User: The target is a PDZ domain of human Multiple PDZ domain protein.

Target sequence: HIELEKGSKGLGFSILDYQDPIDPASTVIIIRSLVPGGIAEKDGRLLPGDRLMFVNDVNLENSSLEEAVEALKGAPSGTVRIGVAKP

Starting minibinder: PPYSERAYYQIAFAIGEHMSEEEVEEMFLGDEAFRRSAKEVVAERMPNFPGREVVLAALDNEEFRRELREKMEDAVEIMFGPELAEAVRRR

In silico complex, binder last:
């Protein structure tokens, strides 16, 4: 997994949900874009298109976009553990 | 209902990824500022967005703007941080 330091500028990326082409009933949360100069971009390990698997203790597999937003907003400032799967 | 929360979030993140923090702050100064800024981004910066013309028309609807604004506050929090998000929410 990746560890990012969430501060006053947040995590620095946008997300979208995408219907899994192999399993249309499944939804995946992916990184849509990185905020220029943001923490995720400076870290360099997250890229647009990466699948977001979990944030801290919250599993995002088959999550709705709404659930993913809540998990990301709810992550406390400090070290945030992010599970990533490459496409 | 014309749009789900999912759809509003998809639109909010798409718009936000084309904006700077400064532009976001200006966008939230009032309803007319929000309408004009959102329409400019969608029209000028998102030529390949699915449903672009539908969203452009929907931005003239006050209820649509209210819902989109709420979801953009959340997107701003994730993308630019809680400090900016709180500032735009208090507005």
């Amino acid at each position: 997994h990746i560890e990012l330091e969430k501060g006053s500028k947040g995590l620095g990326f946008s997300i979208l949900d995408y219907q899994d082409p192999i399993d249309p009933a499944s939804t995946v949360i992916i990184i849509r874009s990185l905020v220029p100069g943001g923490i995720a971009e400076k870290d360099g390990r997250l890229l647009p298109g990466d699948r977001l698997m979990f944030v801290n203790d919250v599993n995002l597999e088959n999550s709705s976009l709404e659930e993913a937003v809540e998990a990301l907003k709810g992550a406390p400032s400090g070290t945030v553990r992010i599970g990533v799967a490459k496409p | 209902p014309p749009y789900s929360e999912r759809a509003y979030y998809q639109i909010a993140f798409a718009i936000g990824e084309h904006m700077s923090e400064e532009e976001v702050e200006e966008m939230f100064l009032g309803d007319e500022a929000f309408r004009r800024s959102a329409k400019e981004v969608v029209a000028e910066r998102m030529p390949n967005f699915p449903g672009r013309e539908v969203v452009l028309a929907a931005l003239d609807n006050e209820e649509f703007r209210r819902e989109l604004r709420e979801k953009m506050e959340d997107a701003v929090e994730i993308m630019f941080g809680p400090e900016l998000a709180e500032a735009v929410r208090r507005r």

Advisor: All structures and outcomes here are computed predictions of binding, and none comes from an assay.

User: What does E5→A do to the binder?

Advisor: The score is essentially unchanged, so the starting design stays. E5, in the first helix, lies against the target's E66. Alanine keeps that contact without the like charge, which suggests the repulsion costs little.

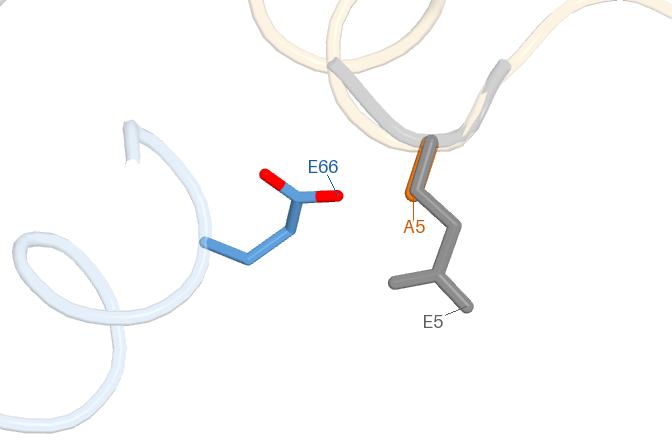
E5→A beside target E66, with the old side chain gray, the new one orange and target residues blue. The close-ups each come from a single predicted structure, whose polar contacts are dashed; the text goes by what most predictions agree on, which may be fewer bonds.

User: And R6→N?

Advisor: This mutant ties with the start and is not kept. The salt bridge to the target's D17 gives way to hydrogen bonds with D17 and, through backbone, the target's E66, which may compensate.

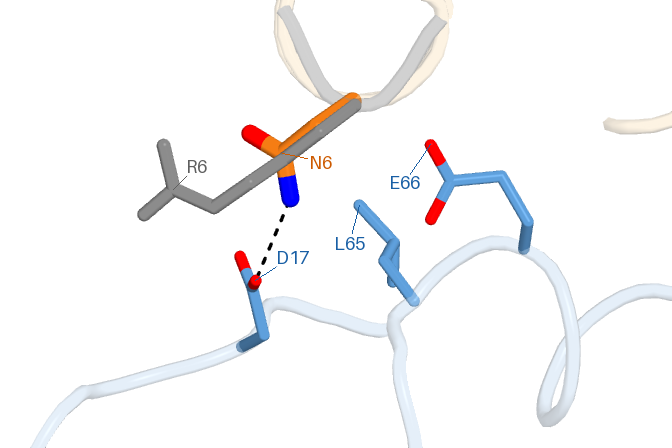
R6→N with target D17, L65 and E66.

User: What about R6→K + Y9→K + E83→H?

Advisor: It is far inferior by the score. The binder can no longer be placed reliably, so its new contacts are unknown. Losing Y9's ring from the target's L65, E66 and V69 is a plausible cause, but the edits cannot be separated.

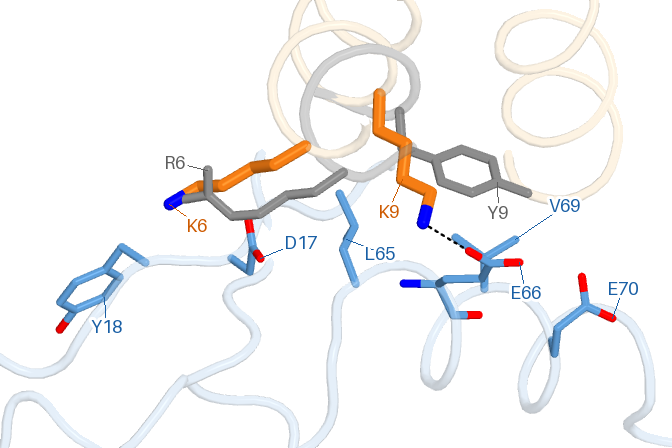
Y9→K and R6→K near target D17, L65, E66 and V69.

User: How does P2→L + E73→I + I78→V fare?

Advisor: It is superior by the score, and all three edits enter the best design so far. Binder positions 2 and 73 make no lasting target contact before or after. In helix 5, I78 touches the target's V69, L72 and K73 and forms backbone hydrogen bonds with L11 and G12, whereas valine retains only L72. These contacts do not explain the gain.

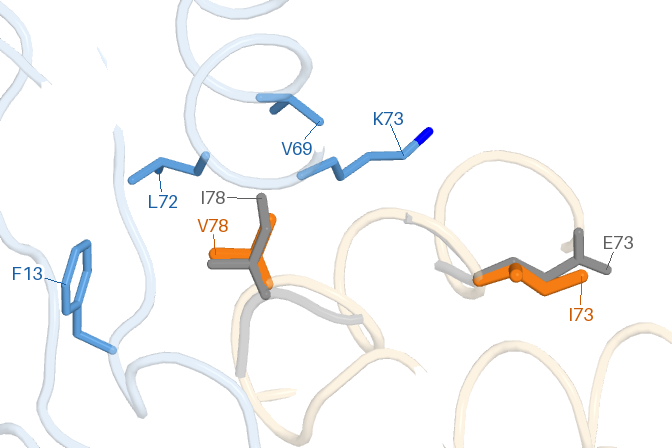
I78→V and E73→I with target V69, L72 and K73.

User: What happens with E77→R?

Advisor: The score marks it as inferior. Both side chains rest against the target's K73, so replacing a negative charge with a positive one there is probably unfavorable.

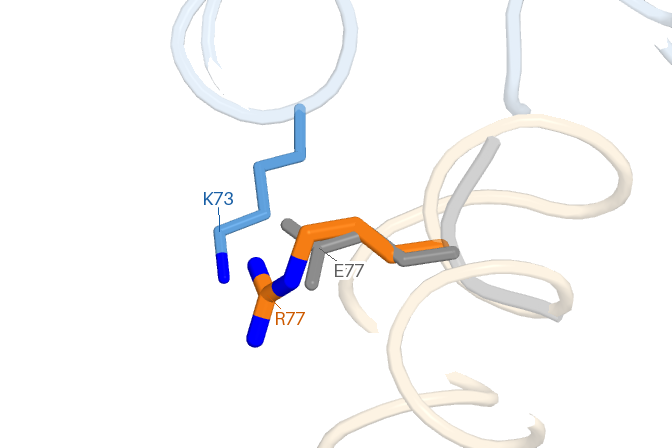
E77→R beside target K73.

User: And F13→W + E17→D + F80→I?

Advisor: This mutant is far inferior by the score. W13 still meets the target's S14, I15 and V69, but residue 17 loses its salt bridge to R32, and residue 80 leaves V35 for a backbone bond with G10. Binder contacts with the target's S8 and K9 also vanish, and no single edit can be blamed.

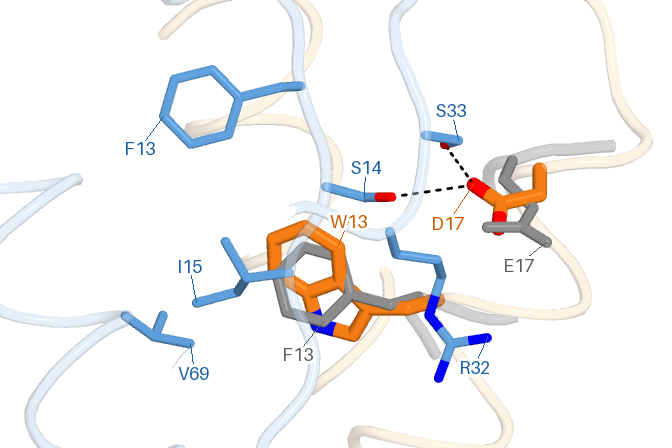
F13→W and E17→D with target S14, I15, R32, S33 and V69.

User: What about F80→D by itself?

Advisor: By the score, it is inferior. The ring's contact with the target's V35 is replaced by a backbone bond to G10, while the binder's G81 and P82 let go of K9 and S8. The phenylalanine likely helps seat this stretch against the target's loop.

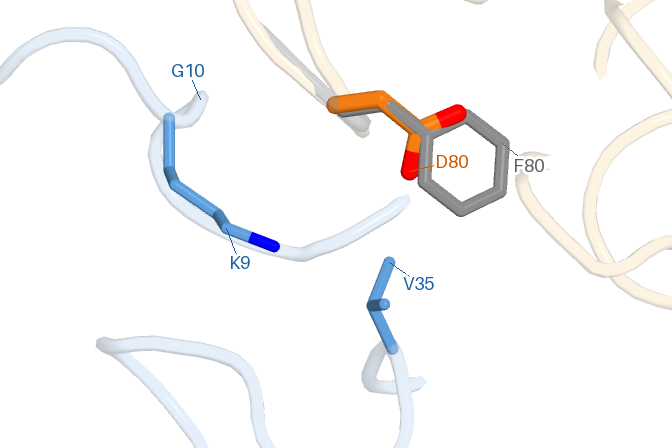
F80→D with target K9, G10 and V35.

User: What does Q10→R do?

Advisor: It proves superior by the score and joins the best design so far. Glutamine only grazes the target's D17 and L65. Arginine lies along L16, hydrogen-bonds to D17's backbone and forms a salt bridge with its side chain. Its length and positive charge seem well suited to this acidic spot.

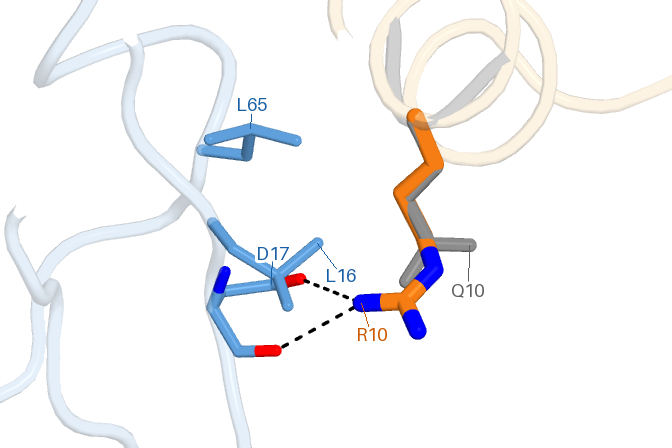
Q10→R with target L16, D17 and L65.

User: And E5→A on this background?

Advisor: Again the score is level, and E5 stays. As before, alanine still touches the target's E66, and removing the like charge brings no evident benefit.

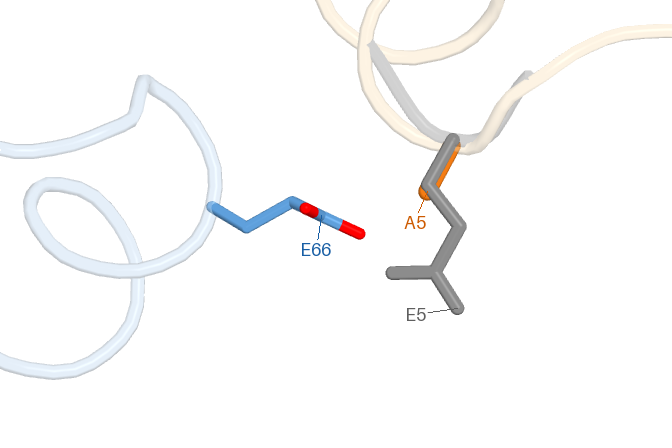
E5→A next to target E66.

User: What about G81→T?

Advisor: The score rates it far inferior. G81, in the loop after helix 5, forms a backbone hydrogen bond with the target's K9. Threonine merely leans on K9, the binder's E21 loses its salt bridge there, and P82 and E83 leave the target's S8. Despite new backbone bonds nearby, the turn may need a shape that glycine adopts more easily.

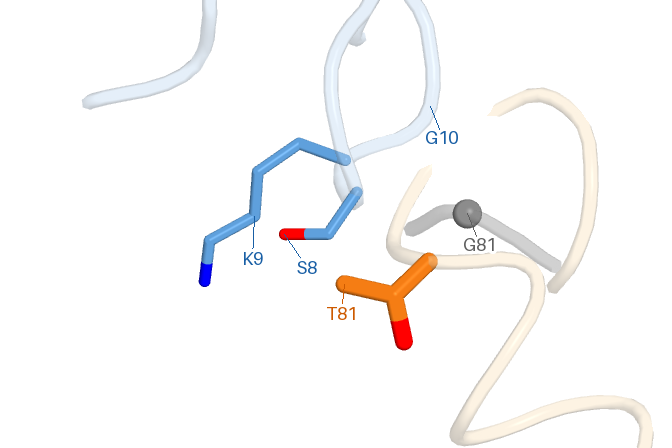
G81→T with target S8, K9 and G10.

User: How does E17→D do alone?

Advisor: It is comparable by the score and is not adopted. Here the shorter acid keeps the salt bridge to the target's R32 and hydrogen-bonds to S14 and S33, so either length appears to serve.

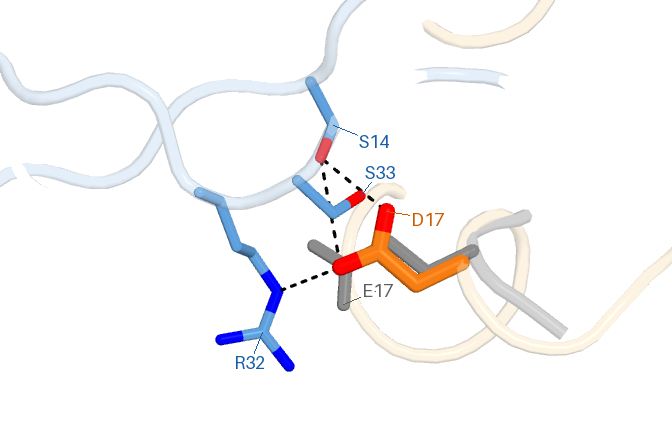
E17→D with target S14, R32 and S33.

User: And P82→I?

Advisor: The score hardly moves, so proline remains. Contact with the target's S8 fades, while the binder's V78 gains backbone bonds to L11 and G12, possibly offsetting the loss.

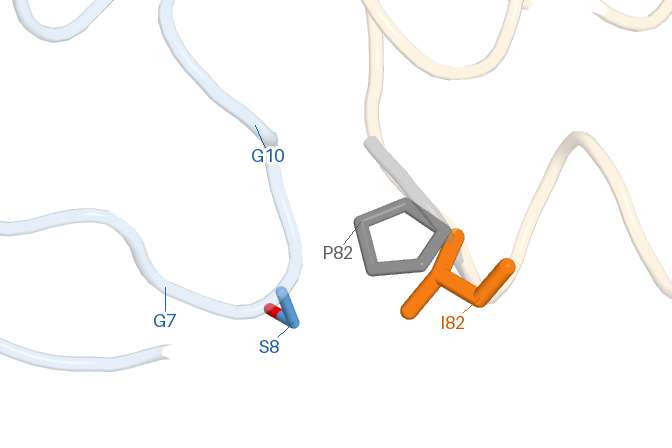
P82→I with target G7, S8 and G10.

User: What about E5→Y + D74→L + E77→A?

Advisor: That combination is far inferior by the score. Y5 still touches the target's E66, and L74 and A77 still touch its K73, but D74's salt bridge is gone. Stripping both acids from around that lysine is a likely cause, though the edits are not isolated.

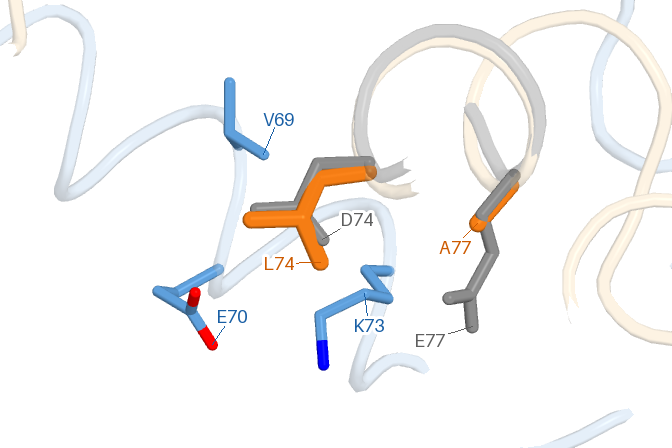
D74→L and E77→A with target V69, E70 and K73.

User: What does D74→E do?

Advisor: It comes out inferior by the score. Glutamate keeps both the salt bridge to the target's K73 and the like-charge approach to E70. The contacts offer no clear reason, though the longer chain may fit less well.

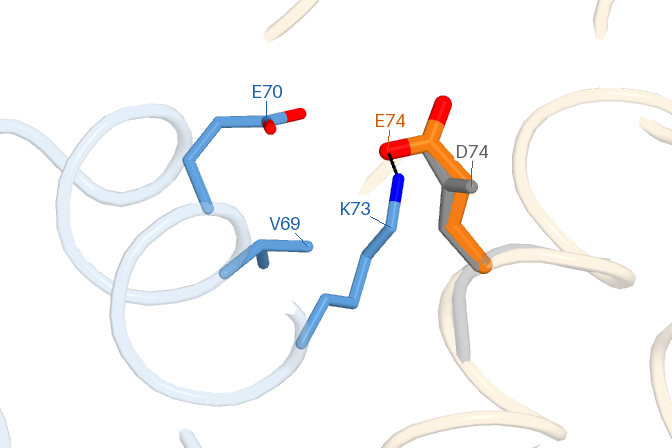
D74→E with target V69, E70 and K73.

User: And E77→D + V78→I + A87→L?

Advisor: The score finds little difference, and nothing is carried forward. D77 keeps an acid beside the target's K73, while I78 regains V69 and the backbone bonds to L11 and G12. Binder position 87 stays clear of the target. The added contacts bring no net gain in this combination.

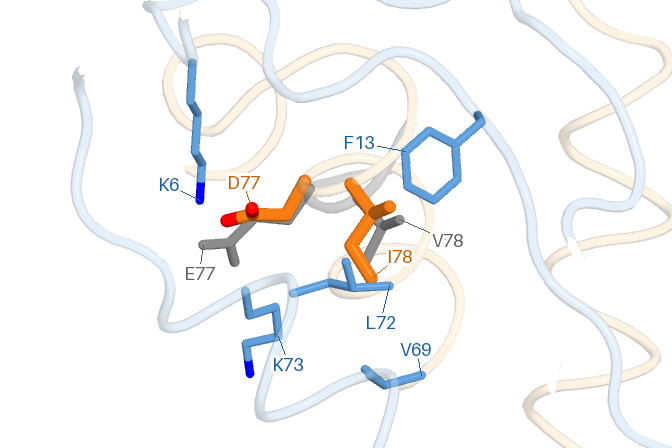
V78→I and E77→D with target V69, L72 and K73.

User: How about D74→W + E77→Y + G81→D?

Advisor: By the score, this mutant is far inferior. Both rings touch the target's K73, and Y77 hydrogen-bonds to its backbone, but the salt bridge is lost. D81 trades its backbone bond with the target's K9 for a salt bridge, and contacts with S8 disappear. Losing the acids, the glycine or both could be responsible.

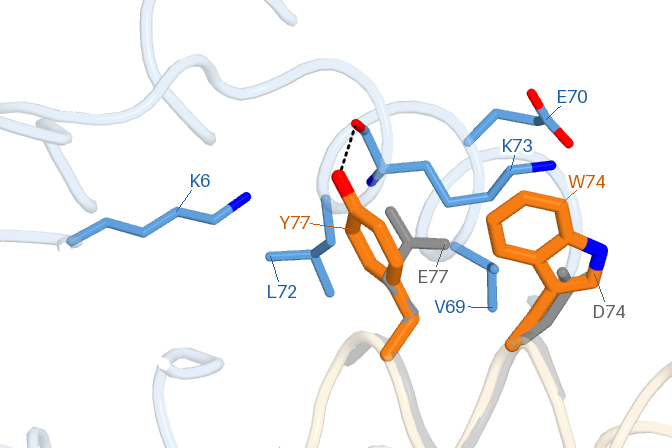
D74→W and E77→Y with target V69, E70, L72 and K73.

User: What does P1→S do?

Advisor: It is superior by the score and becomes the best design so far. Neither residue at the binder's N-terminus holds on to the target, so contacts cannot account for the improvement.

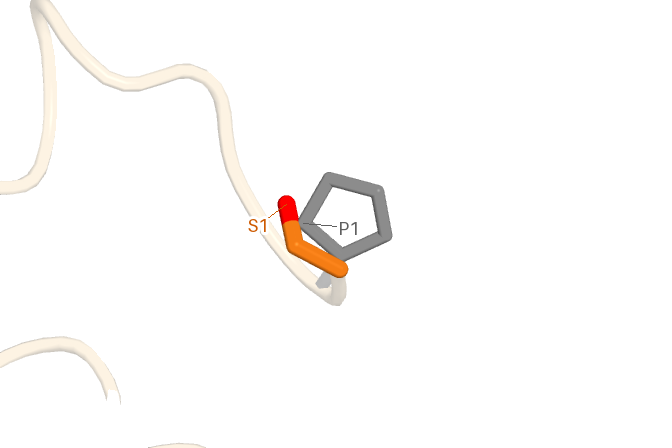
P1→S, with no target residue near enough to be drawn.

User: And E17→I + E21→A + E77→R?

Advisor: The result is far inferior by the score. I17 touches the target's S14, S33 and V35 but cannot pair with R32, A21 loses the salt bridge to K9, and R77 again sits beside K73. Three acids leave positively charged neighbors, which probably hurts, though their shares are unknown.

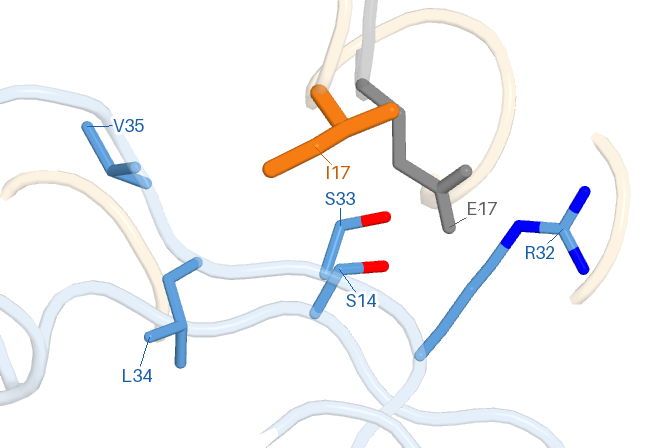
E17→I with target S14, R32, S33 and V35.

User: What about G81→T with S1 in place?

Advisor: Once more the score judges it far inferior. Threonine only brushes the target's S8, K9 and G10, and the backbone bond to K9 is lost, as are the binder's P82 and E83 contacts with S8. This reinforces the inference that the turn needs glycine.

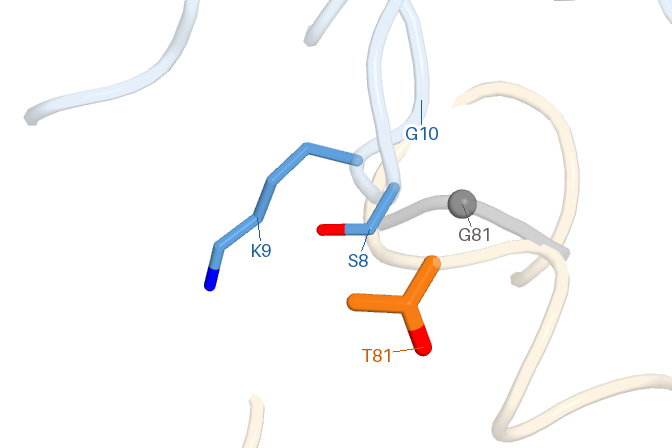
G81→T beside target S8, K9 and G10.

User: Which design is best overall, and what does this target want?

Advisor: The best carries P1→S + P2→L + Q10→R + E73→I + I78→V. It is far superior to the start by the score, with a confidently predicted interface.

Final sequence: SLYSERAYYRIAFAIGEHMSEEEVEEMFLGDEAFRRSAKEVVAERMPNFPGREVVLAALDNEEFRRELREKMIDAVEVMFGPELAEAVRRR

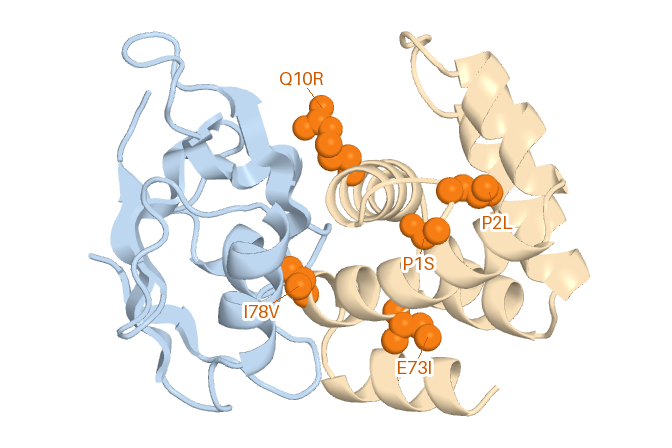
The final complex, with the target pale blue, the binder pale orange and side chains that differ from the start as orange spheres.

The predictions favor charges that complement the target. In the binder's first helix, that means arginine at 10 for the target's D17 and either acid at 17 for R32. In helix 5, it means aspartate at 74 and an acid at 77 beside the target's K73. The binder's E21 also pairs with the target's K9, though it is never changed alone.

Nonpolar contact comes from the binder's Y9 and F13 over the target's V69, valine or isoleucine at 78 against L72, and M79 and F80 against V35. Of these, only F80 is tested singly. Glycine is favored at binder position 81, where the backbone meets the target's K9, while positions 5, 6 and 82 tolerate the single edits tried.

The predictions argue against threonine at 81, aspartate at 80, arginine at 77, glutamate at 74, and combinations that strip acids from around the target's basic residues.